Biochemist: The target is an ArsR family transcriptional regulator from Anoxynatronum.

Target sequence: MPHNSDNTTMIQLQQAADLLKAMGHPVRLCILKRLTDRGVTNVQQLQHCLSVPQSTVSQHLAVLRNAGIIQGQRQGLEIHYQIIHPQVPALIHQLQLSMNDDSSP

Starting minibinder: MSKKITKRQFRKFLRKHAKDFGKDMKENAKELEKAEDDSDDEDNDYTRKWAEELLKKFPKVFFKFLMNNAKNLKLADDDDDDEEED

Predicted complex (target, then binder):
């Protein structure tokens, strides 16, 4: 798709800062890691994986959804979540490389 | 053209957001500690430690990401257009 805007100076910096603030929580980072690895997940799988209360998972999913990072779709009695922000998987990958890069490849 | 920022303005933006981000990270780390009970689930232990390590690395990734975005923004030089206020 053609992109129309090159507007961008402060808007892009602010959007980048806002994205990083929304990601910058240990529970939210774990959610994003699992979504990057698995593609789609639901609240029960996140609750099991993270061992936190369901209300905590739901609060952090709401933060990520409100920031435009994830989208939930109802499928039967469950809501399934996936990452929709195009930059987030690359950021998770960079975080993972930073953990591994303390030693030479 | 009129929306350019200088490298000095960008560094000031980074410093402000890094300070605010550091405060948020400390508050956010406390939330994970509150959620911890005496669980010894092994799968959970890897996930929590992974999240804590990522949180320690996140300021560095934050800085690198913003610097790469600054290259794409074609920042102006520091010379003439921001000496009024720091």
């Amino acid at each position: 798709m053609p992109h129309n805007s090159d507007n961008t100076t402060m808007i892009q910096l602010q959007q980048a800062a806002d994205l990083l603030k929304a990601m910058g929580h240990p529970v939210r980072l774990c959610i994003l890691k699992r979504l990057t690895d698995r593609g789609v997940t639901n609240v029960q799988q996140l609750q099991h994986c993270l061992s936190v209360p369901q209300s905590t998972v739901s609060q952090h999913l709401a933060v990520l959804r409100n920031a435009g990072i994830i989208q939930g779709q109802r499928q039967g009695l469950e809501i399934h979540y996936q990452i929709i922000h195009p930059q987030v998987p690359a950021l998770i990958h960079q975080l993972q490389l930073s953990m591994n890069d303390d030693s030479s490849p | 053209m009129s929306k350019k920022i200088t490298k000095r303005q960008f560094r000031k933006f980074l410093r402000k957001h890094a300070k605010d981000f550091g405060k948020d990270m400390k508050e956010n780390a406390k939330e994970l500690e509150k959620a911890e009970d005496d669980s010894d689930d092994e799968d959970n232990d890897y996930t929590r430690k992974w999240a804590e390590e990522l949180l320690k690395k996140f300021p560095k990734v934050f800085f690198k990401f913003l610097m790469n975005n600054a290259k794409n923004l074609k920042l102006a030089d520091d010379d003439d257009d921001d000496e009024e206020e720091d």

Structural biologist: Every structure here, and every effect of a sequence change, is computed rather than measured.

Biochemist: Would the W50L, N69L variant bind the target less well than the starting design?

Structural biologist: No, it is predicted to bind better. In the binder's second helix, Asn69 has no steady partner, whereas Leu69 reaches target Leu13, plausibly extending the hydrophobic interface. Leu50 keeps the tryptophan's contacts with target Lys33 and Met99 but gives up Cys30. Either change could be responsible, and both enter the template, our best design so far.

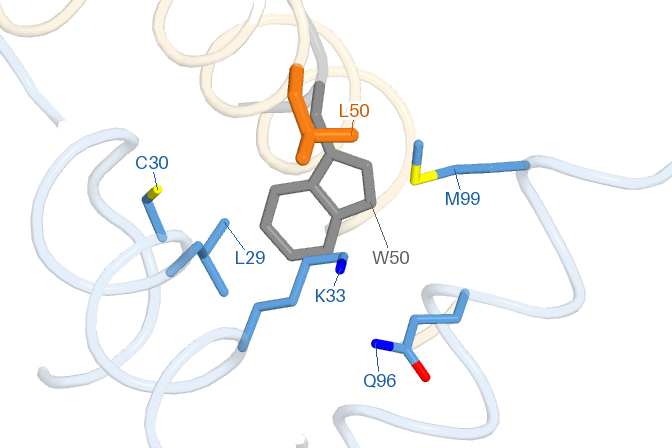
W50L beside target Cys30, Lys33 and Met99, with the old side chain gray, the new one orange and target residues blue. Each close-up shows one of several predicted models, with close polar atoms joined by dashes; the description keeps to bonds found in a majority of the models.

Biochemist: I'm deciding whether to order L54I with F58S. Does it bind better or worse than the template?

Structural biologist: Worse; predicted binding drops. In the second helix, binder Phe58 lies against target Leu20, Met23, Gly24, Leu29 and Leu95, a largely nonpolar patch that a small, polar serine only grazes. Ile54 loses target Lys33 and Met99, and the binder shifts. Removing the ring probably hurts, though the changes aren't separated.

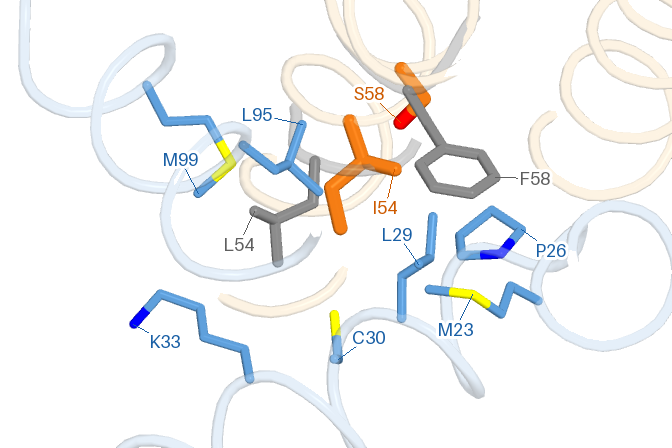
L54I and F58S among target Met23, Leu29, Lys33, Leu95 and Met99.

Biochemist: Is A35E with L54A deleterious to binding?

Structural biologist: No, it is predicted to be neutral, so the template stays. Binder Ala54 keeps target Leu29 and finds Leu97, but loses Cys30, Lys33, Leu95 and Met99. New hydrogen bonds may compensate, including one from Glu35 in the binder's first helix to target Thr56.

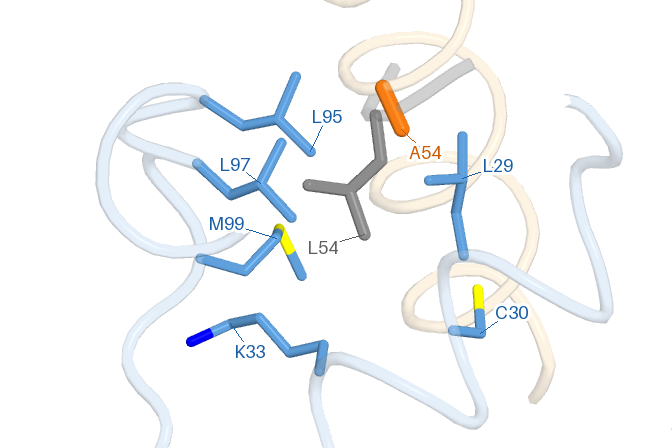
L54A with target Leu29, Cys30, Lys33, Leu95, Leu97 and Met99.

Biochemist: If E31T and D40H were made, would you call the result a stronger or weaker binder?

Structural biologist: Neither; it is modelled as comparable. Glu31 in the binder's first helix hydrogen-bonds to target His25 and the shorter threonine doesn't, suggesting that bond is dispensable. Loop position 40 has no lasting target contact either way.

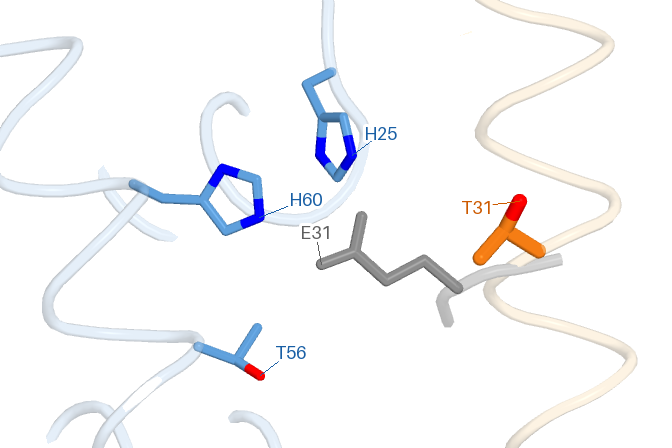
E31T near target His25, Thr56 and His60.

Biochemist: Does A35L with E52H confer improved recognition of the target?

Structural biologist: No, predicted recognition is unaffected. Binder Leu35 reaches target Thr56, where alanine only brushes Ser51 and Val52, but binder Leu50 loses target Met99. Position 52, in the second helix, engages the target with neither side chain.

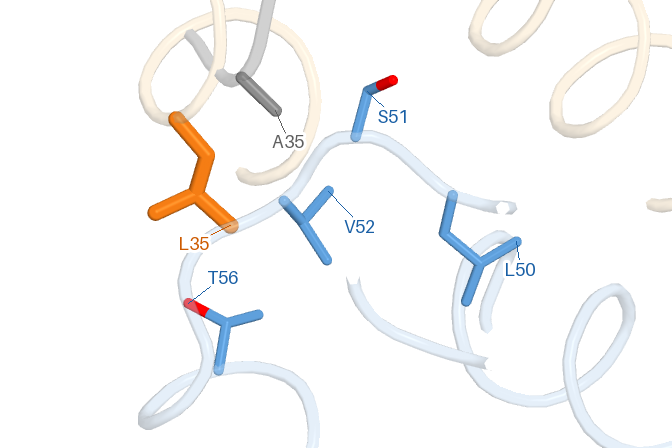
A35L near target Ser51, Val52 and Thr56.

Biochemist: Would N28G bind less well than the template?

Structural biologist: Yes, less well, the predictions say. Asn28 in the binder's first helix hydrogen-bonds to the backbone of target Gly24 and rests against His25 and Pro26. Glycine loses the bond and most of that packing, and its flexibility may also loosen the helix.

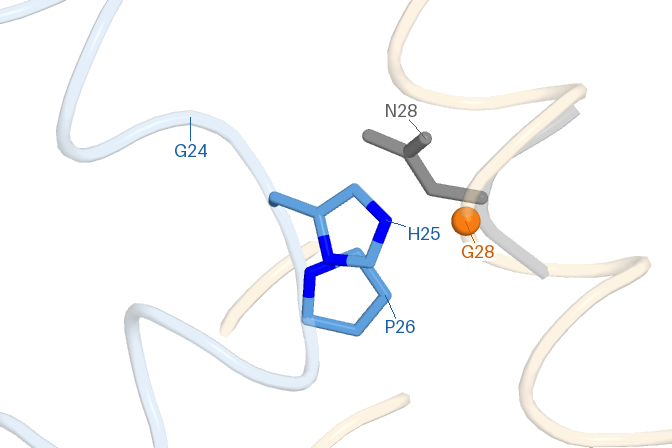
N28G beside target Gly24, His25 and Pro26.

Biochemist: Suppose I order L54F with L66M. Does it bind better or worse?

Structural biologist: Neither; expect about the same. Binder Phe54 covers the leucine's target partners except Cys30, and Met66, further along the second helix, keeps target Ala16 and Leu20. Both sites seem to accept another hydrophobic shape.

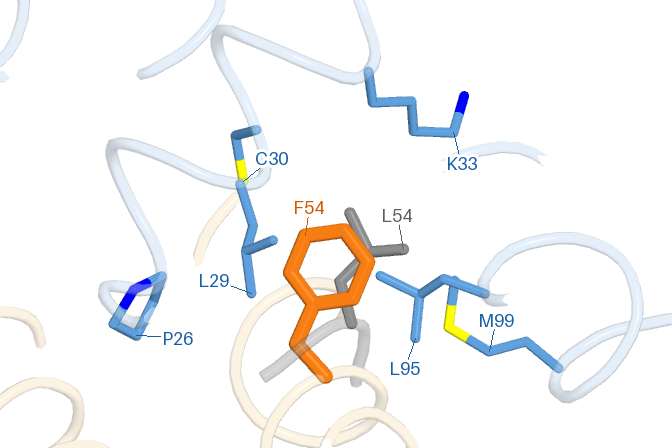
L54F among target Leu29, Cys30, Lys33, Leu95 and Met99.

Biochemist: Is the A35D, A51V pair deleterious?

Structural biologist: Yes, it is predicted to be. Val51, in the binder's second helix, adds target Cys30 to alanine's contact with Pro26, while Asp35 only skims target Val52 and Pro53. Binder Asn44 and Leu54 lose target Ser51 and Lys33, respectively. Aspartate and valine both suit helices less than alanine does, so either could be at fault.

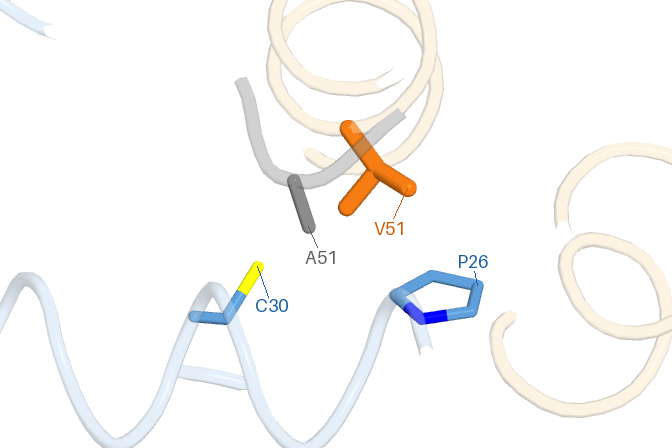
A51V beside target Pro26 and Cys30.

Biochemist: With F62I and F65I, would you call the binder stronger or weaker?

Structural biologist: Far weaker, by prediction. In the template's second helix, Phe62 and Phe65 both meet target Leu20, and Phe65 also reaches target Ala16, Gln87 and Leu91. The variant can't be placed reliably on the target, so its contacts are unknown. Perhaps the paired isoleucines cover that surface poorly.

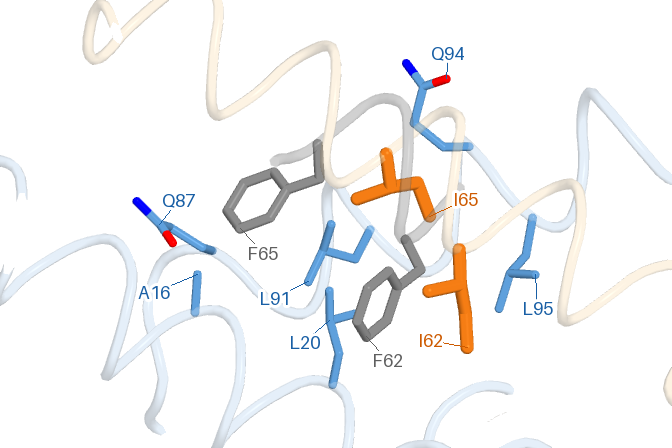
F62I and F65I with target Ala16, Leu20, Gln87 and Leu91.

Biochemist: Does A35E with V61L improve recognition?

Structural biologist: No, computed recognition is unchanged. Leu61 in the binder's second helix adds target Leu91 to valine's partners, Gln94 and Leu95, while Glu35 finds no steady partner this time. Extra packing evidently doesn't guarantee a gain.

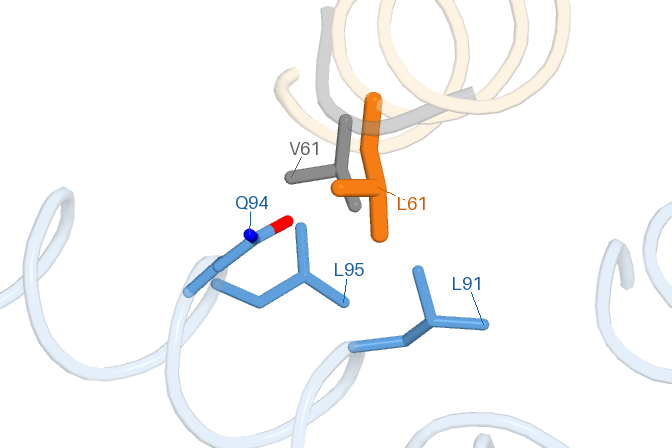
V61L against target Leu91, Gln94 and Leu95.

Biochemist: Would D43M with L66M bind less well than the template?

Structural biologist: No, it is expected to bind better, and both changes join the template. In the binder's loop, Asp43 has no stable contact, whereas Met43 settles against target Val52. Met66 keeps target Ala16 and Leu20. The new hydrophobic loop contact is a plausible explanation, but no variant tests it alone.

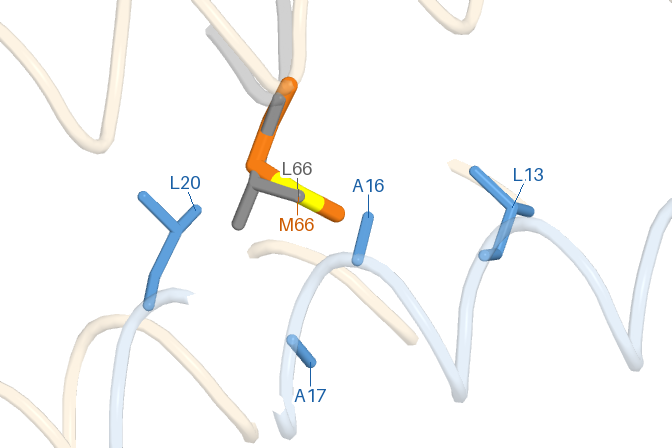
L66M beside target Leu13, Ala16, Ala17 and Leu20.

Biochemist: I'm considering ordering M25F. Is it better or worse than this template?

Structural biologist: Worse; modelled binding drops. In the binder's first helix, both methionine and phenylalanine sit against target Gly24, so the contacts don't explain it. A rigid ring may fit against backbone less comfortably than a flexible chain.

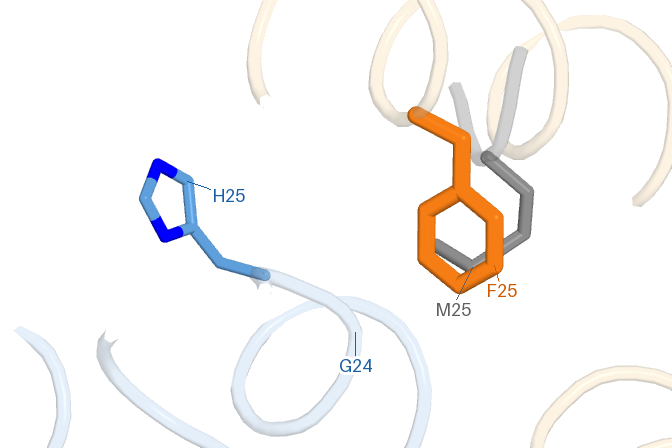
M25F beside target Gly24 and His25.

Biochemist: Does F13M with L54I harm binding?

Structural biologist: Yes, it is deleterious in the prediction. In the binder's first helix, Met13 keeps target Met10 and Leu13 but loses the ring's contacts with Gln14 and Ala17. Binder Ile54 retains only target Leu29. Packing thins at both sites, so neither takes the blame alone.

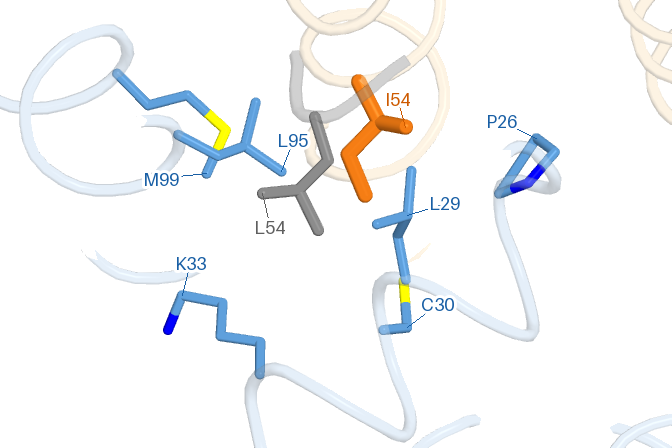
L54I among target Leu29, Cys30, Lys33, Leu95 and Met99.

Biochemist: If L73I were made, would the binder be stronger or weaker?

Structural biologist: Neither; predicted binding is comparable. Late in the binder's second helix, isoleucine keeps target Thr9 and Leu13 and drops Gln12, a contact that appears to matter little.

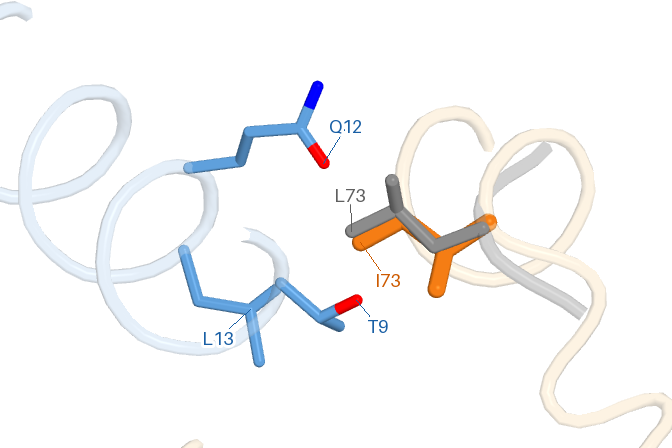
L73I near target Thr9, Gln12 and Leu13.

Biochemist: Does H17E confer improved recognition?

Structural biologist: Yes, predicted recognition improves, and the template takes this change. Like histidine, Glu17 in the binder's first helix touches target Ala17, but it also forms a salt bridge with target Lys21. Binder Asp20 now pairs with that lysine too, and binder Lys57 with target Asp102. Better charge complementarity is the likely reason.

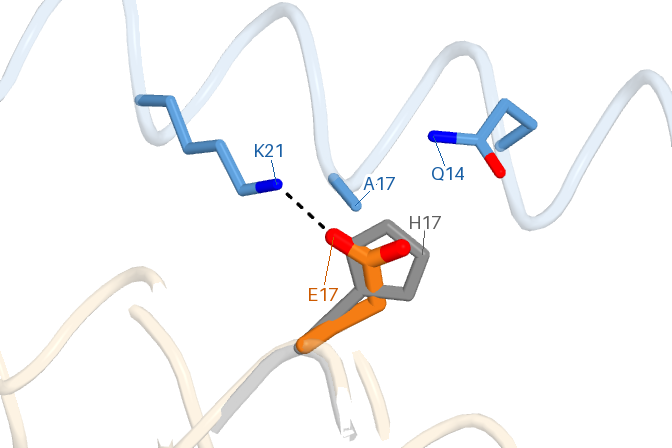
H17E with target Gln14, Ala17 and Lys21.

Biochemist: Would F65T bind less well than that template?

Structural biologist: No, about as well, as modelled. Binder Thr65 keeps target Leu20 and Leu91 while losing Ala16 and Gln87. A ring therefore seems unnecessary here, so the large drop with F62I and F65I may reflect position 62, isoleucine in particular, or the combination.

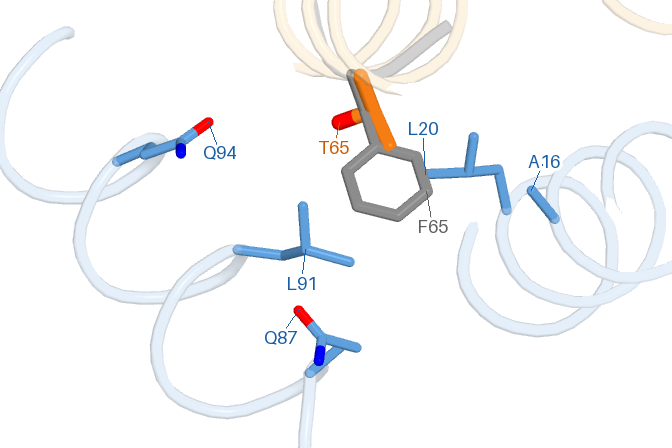
F65T with target Ala16, Leu20, Gln87 and Leu91.

Biochemist: Before I order M25F with T47V, does it bind better or worse?

Structural biologist: Worse; computed binding falls. Thr47 in the binder's second helix hydrogen-bonds to the backbone of target Cys49. Valine lacks the hydroxyl and keeps only the packing against target Leu50. Binder Phe25 still meets target Gly24, and since M25F is unfavorable alone, the lost bond's cost is unclear.

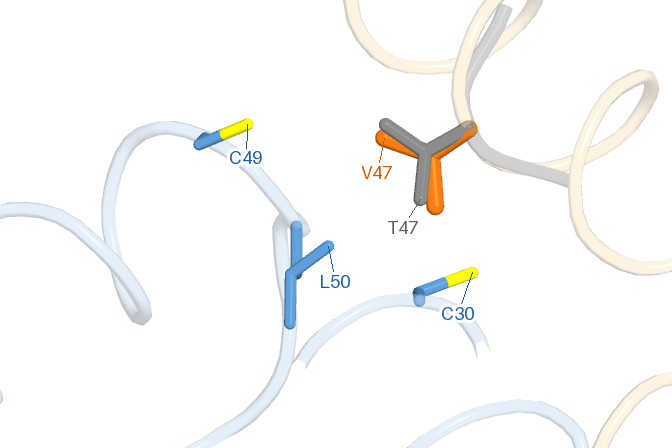
T47V beside target Cys30, Cys49 and Leu50.

Biochemist: Is I5V with Y46F deleterious?

Structural biologist: No, the prediction is neutral. In the binder's opening loop, Val5 preserves isoleucine's contacts with target Thr9 and Met10. Neither ring at position 46, in the second helix, steadily engages the target.

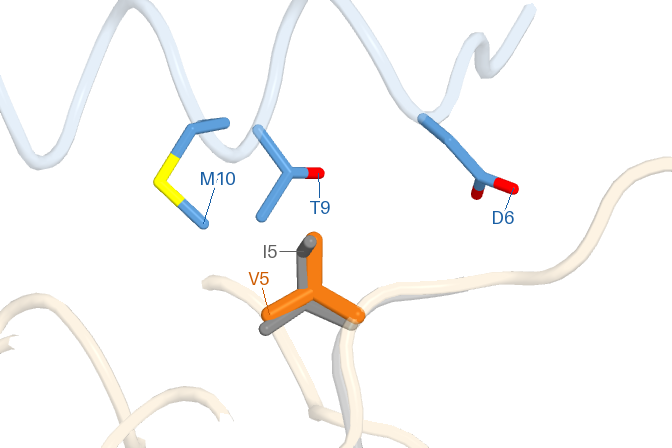
I5V near target Asp6, Thr9 and Met10.

Biochemist: Would M25F with N72Q make a stronger or weaker binder?

Structural biologist: Weaker, by prediction. Binder Phe25 here loses steady contact with target Gly24, while position 72 in the second helix has no regular partner before or after. The result is consistent with M25F alone.

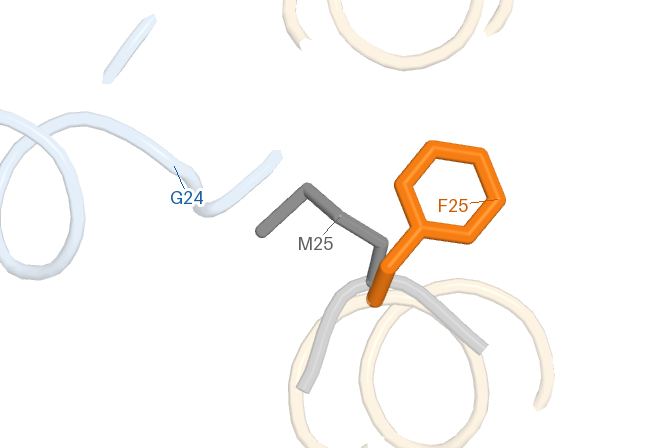
M25F beside target Gly24.

Biochemist: Which design is best overall?

Structural biologist: The one carrying H17E, D43M, W50L, L66M and N69L. It is predicted to bind far better than the start, with a confidently modelled interface.

Final sequence: MSKKITKRQFRKFLRKEAKDFGKDMKENAKELEKAEDDSDDEMNDYTRKLAEELLKKFPKVFFKFMMNLAKNLKLADDDDDDEEED

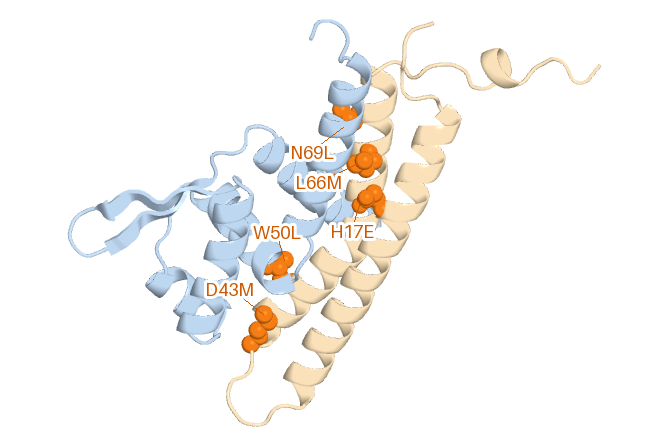
The whole final complex, with the target pale blue, the binder pale orange and side chains that differ from the start as orange spheres.

Biochemist: So what does this target want from a binder?

Structural biologist: The predictions favor a long hydrophobic face. Binder Phe58 covers the patch around target Met23, Leu29 and Leu95, Phe62 and Met66 meet target Leu20, and Phe13 and Leu69 meet target Leu13. The best design also puts binder Leu50 against target Cys30 and Lys33, and Met43 against target Val52. All those positions were changed only in pairs, so their individual worth is uncertain.

Single changes give clearer evidence. The predictions favor glutamate at binder position 17 facing target Lys21, asparagine at 28 bonding to the backbone of target Gly24, and methionine over phenylalanine at 25. Binder positions 5, 61 and 73 tolerate similar aliphatic side chains, and 31 and 65 accept threonine.

They disfavor phenylalanine at 25, glycine at 28, A35D with A51V, and above all F62I with F65I. Position 54 accepts alanine or phenylalanine in the pairs tried, but both variants combining isoleucine there with the loss of a ring, at 13 or 58, fare worse. Keeping binder Leu54 and the rings at 13, 58 and 62 is the choice the predictions best support.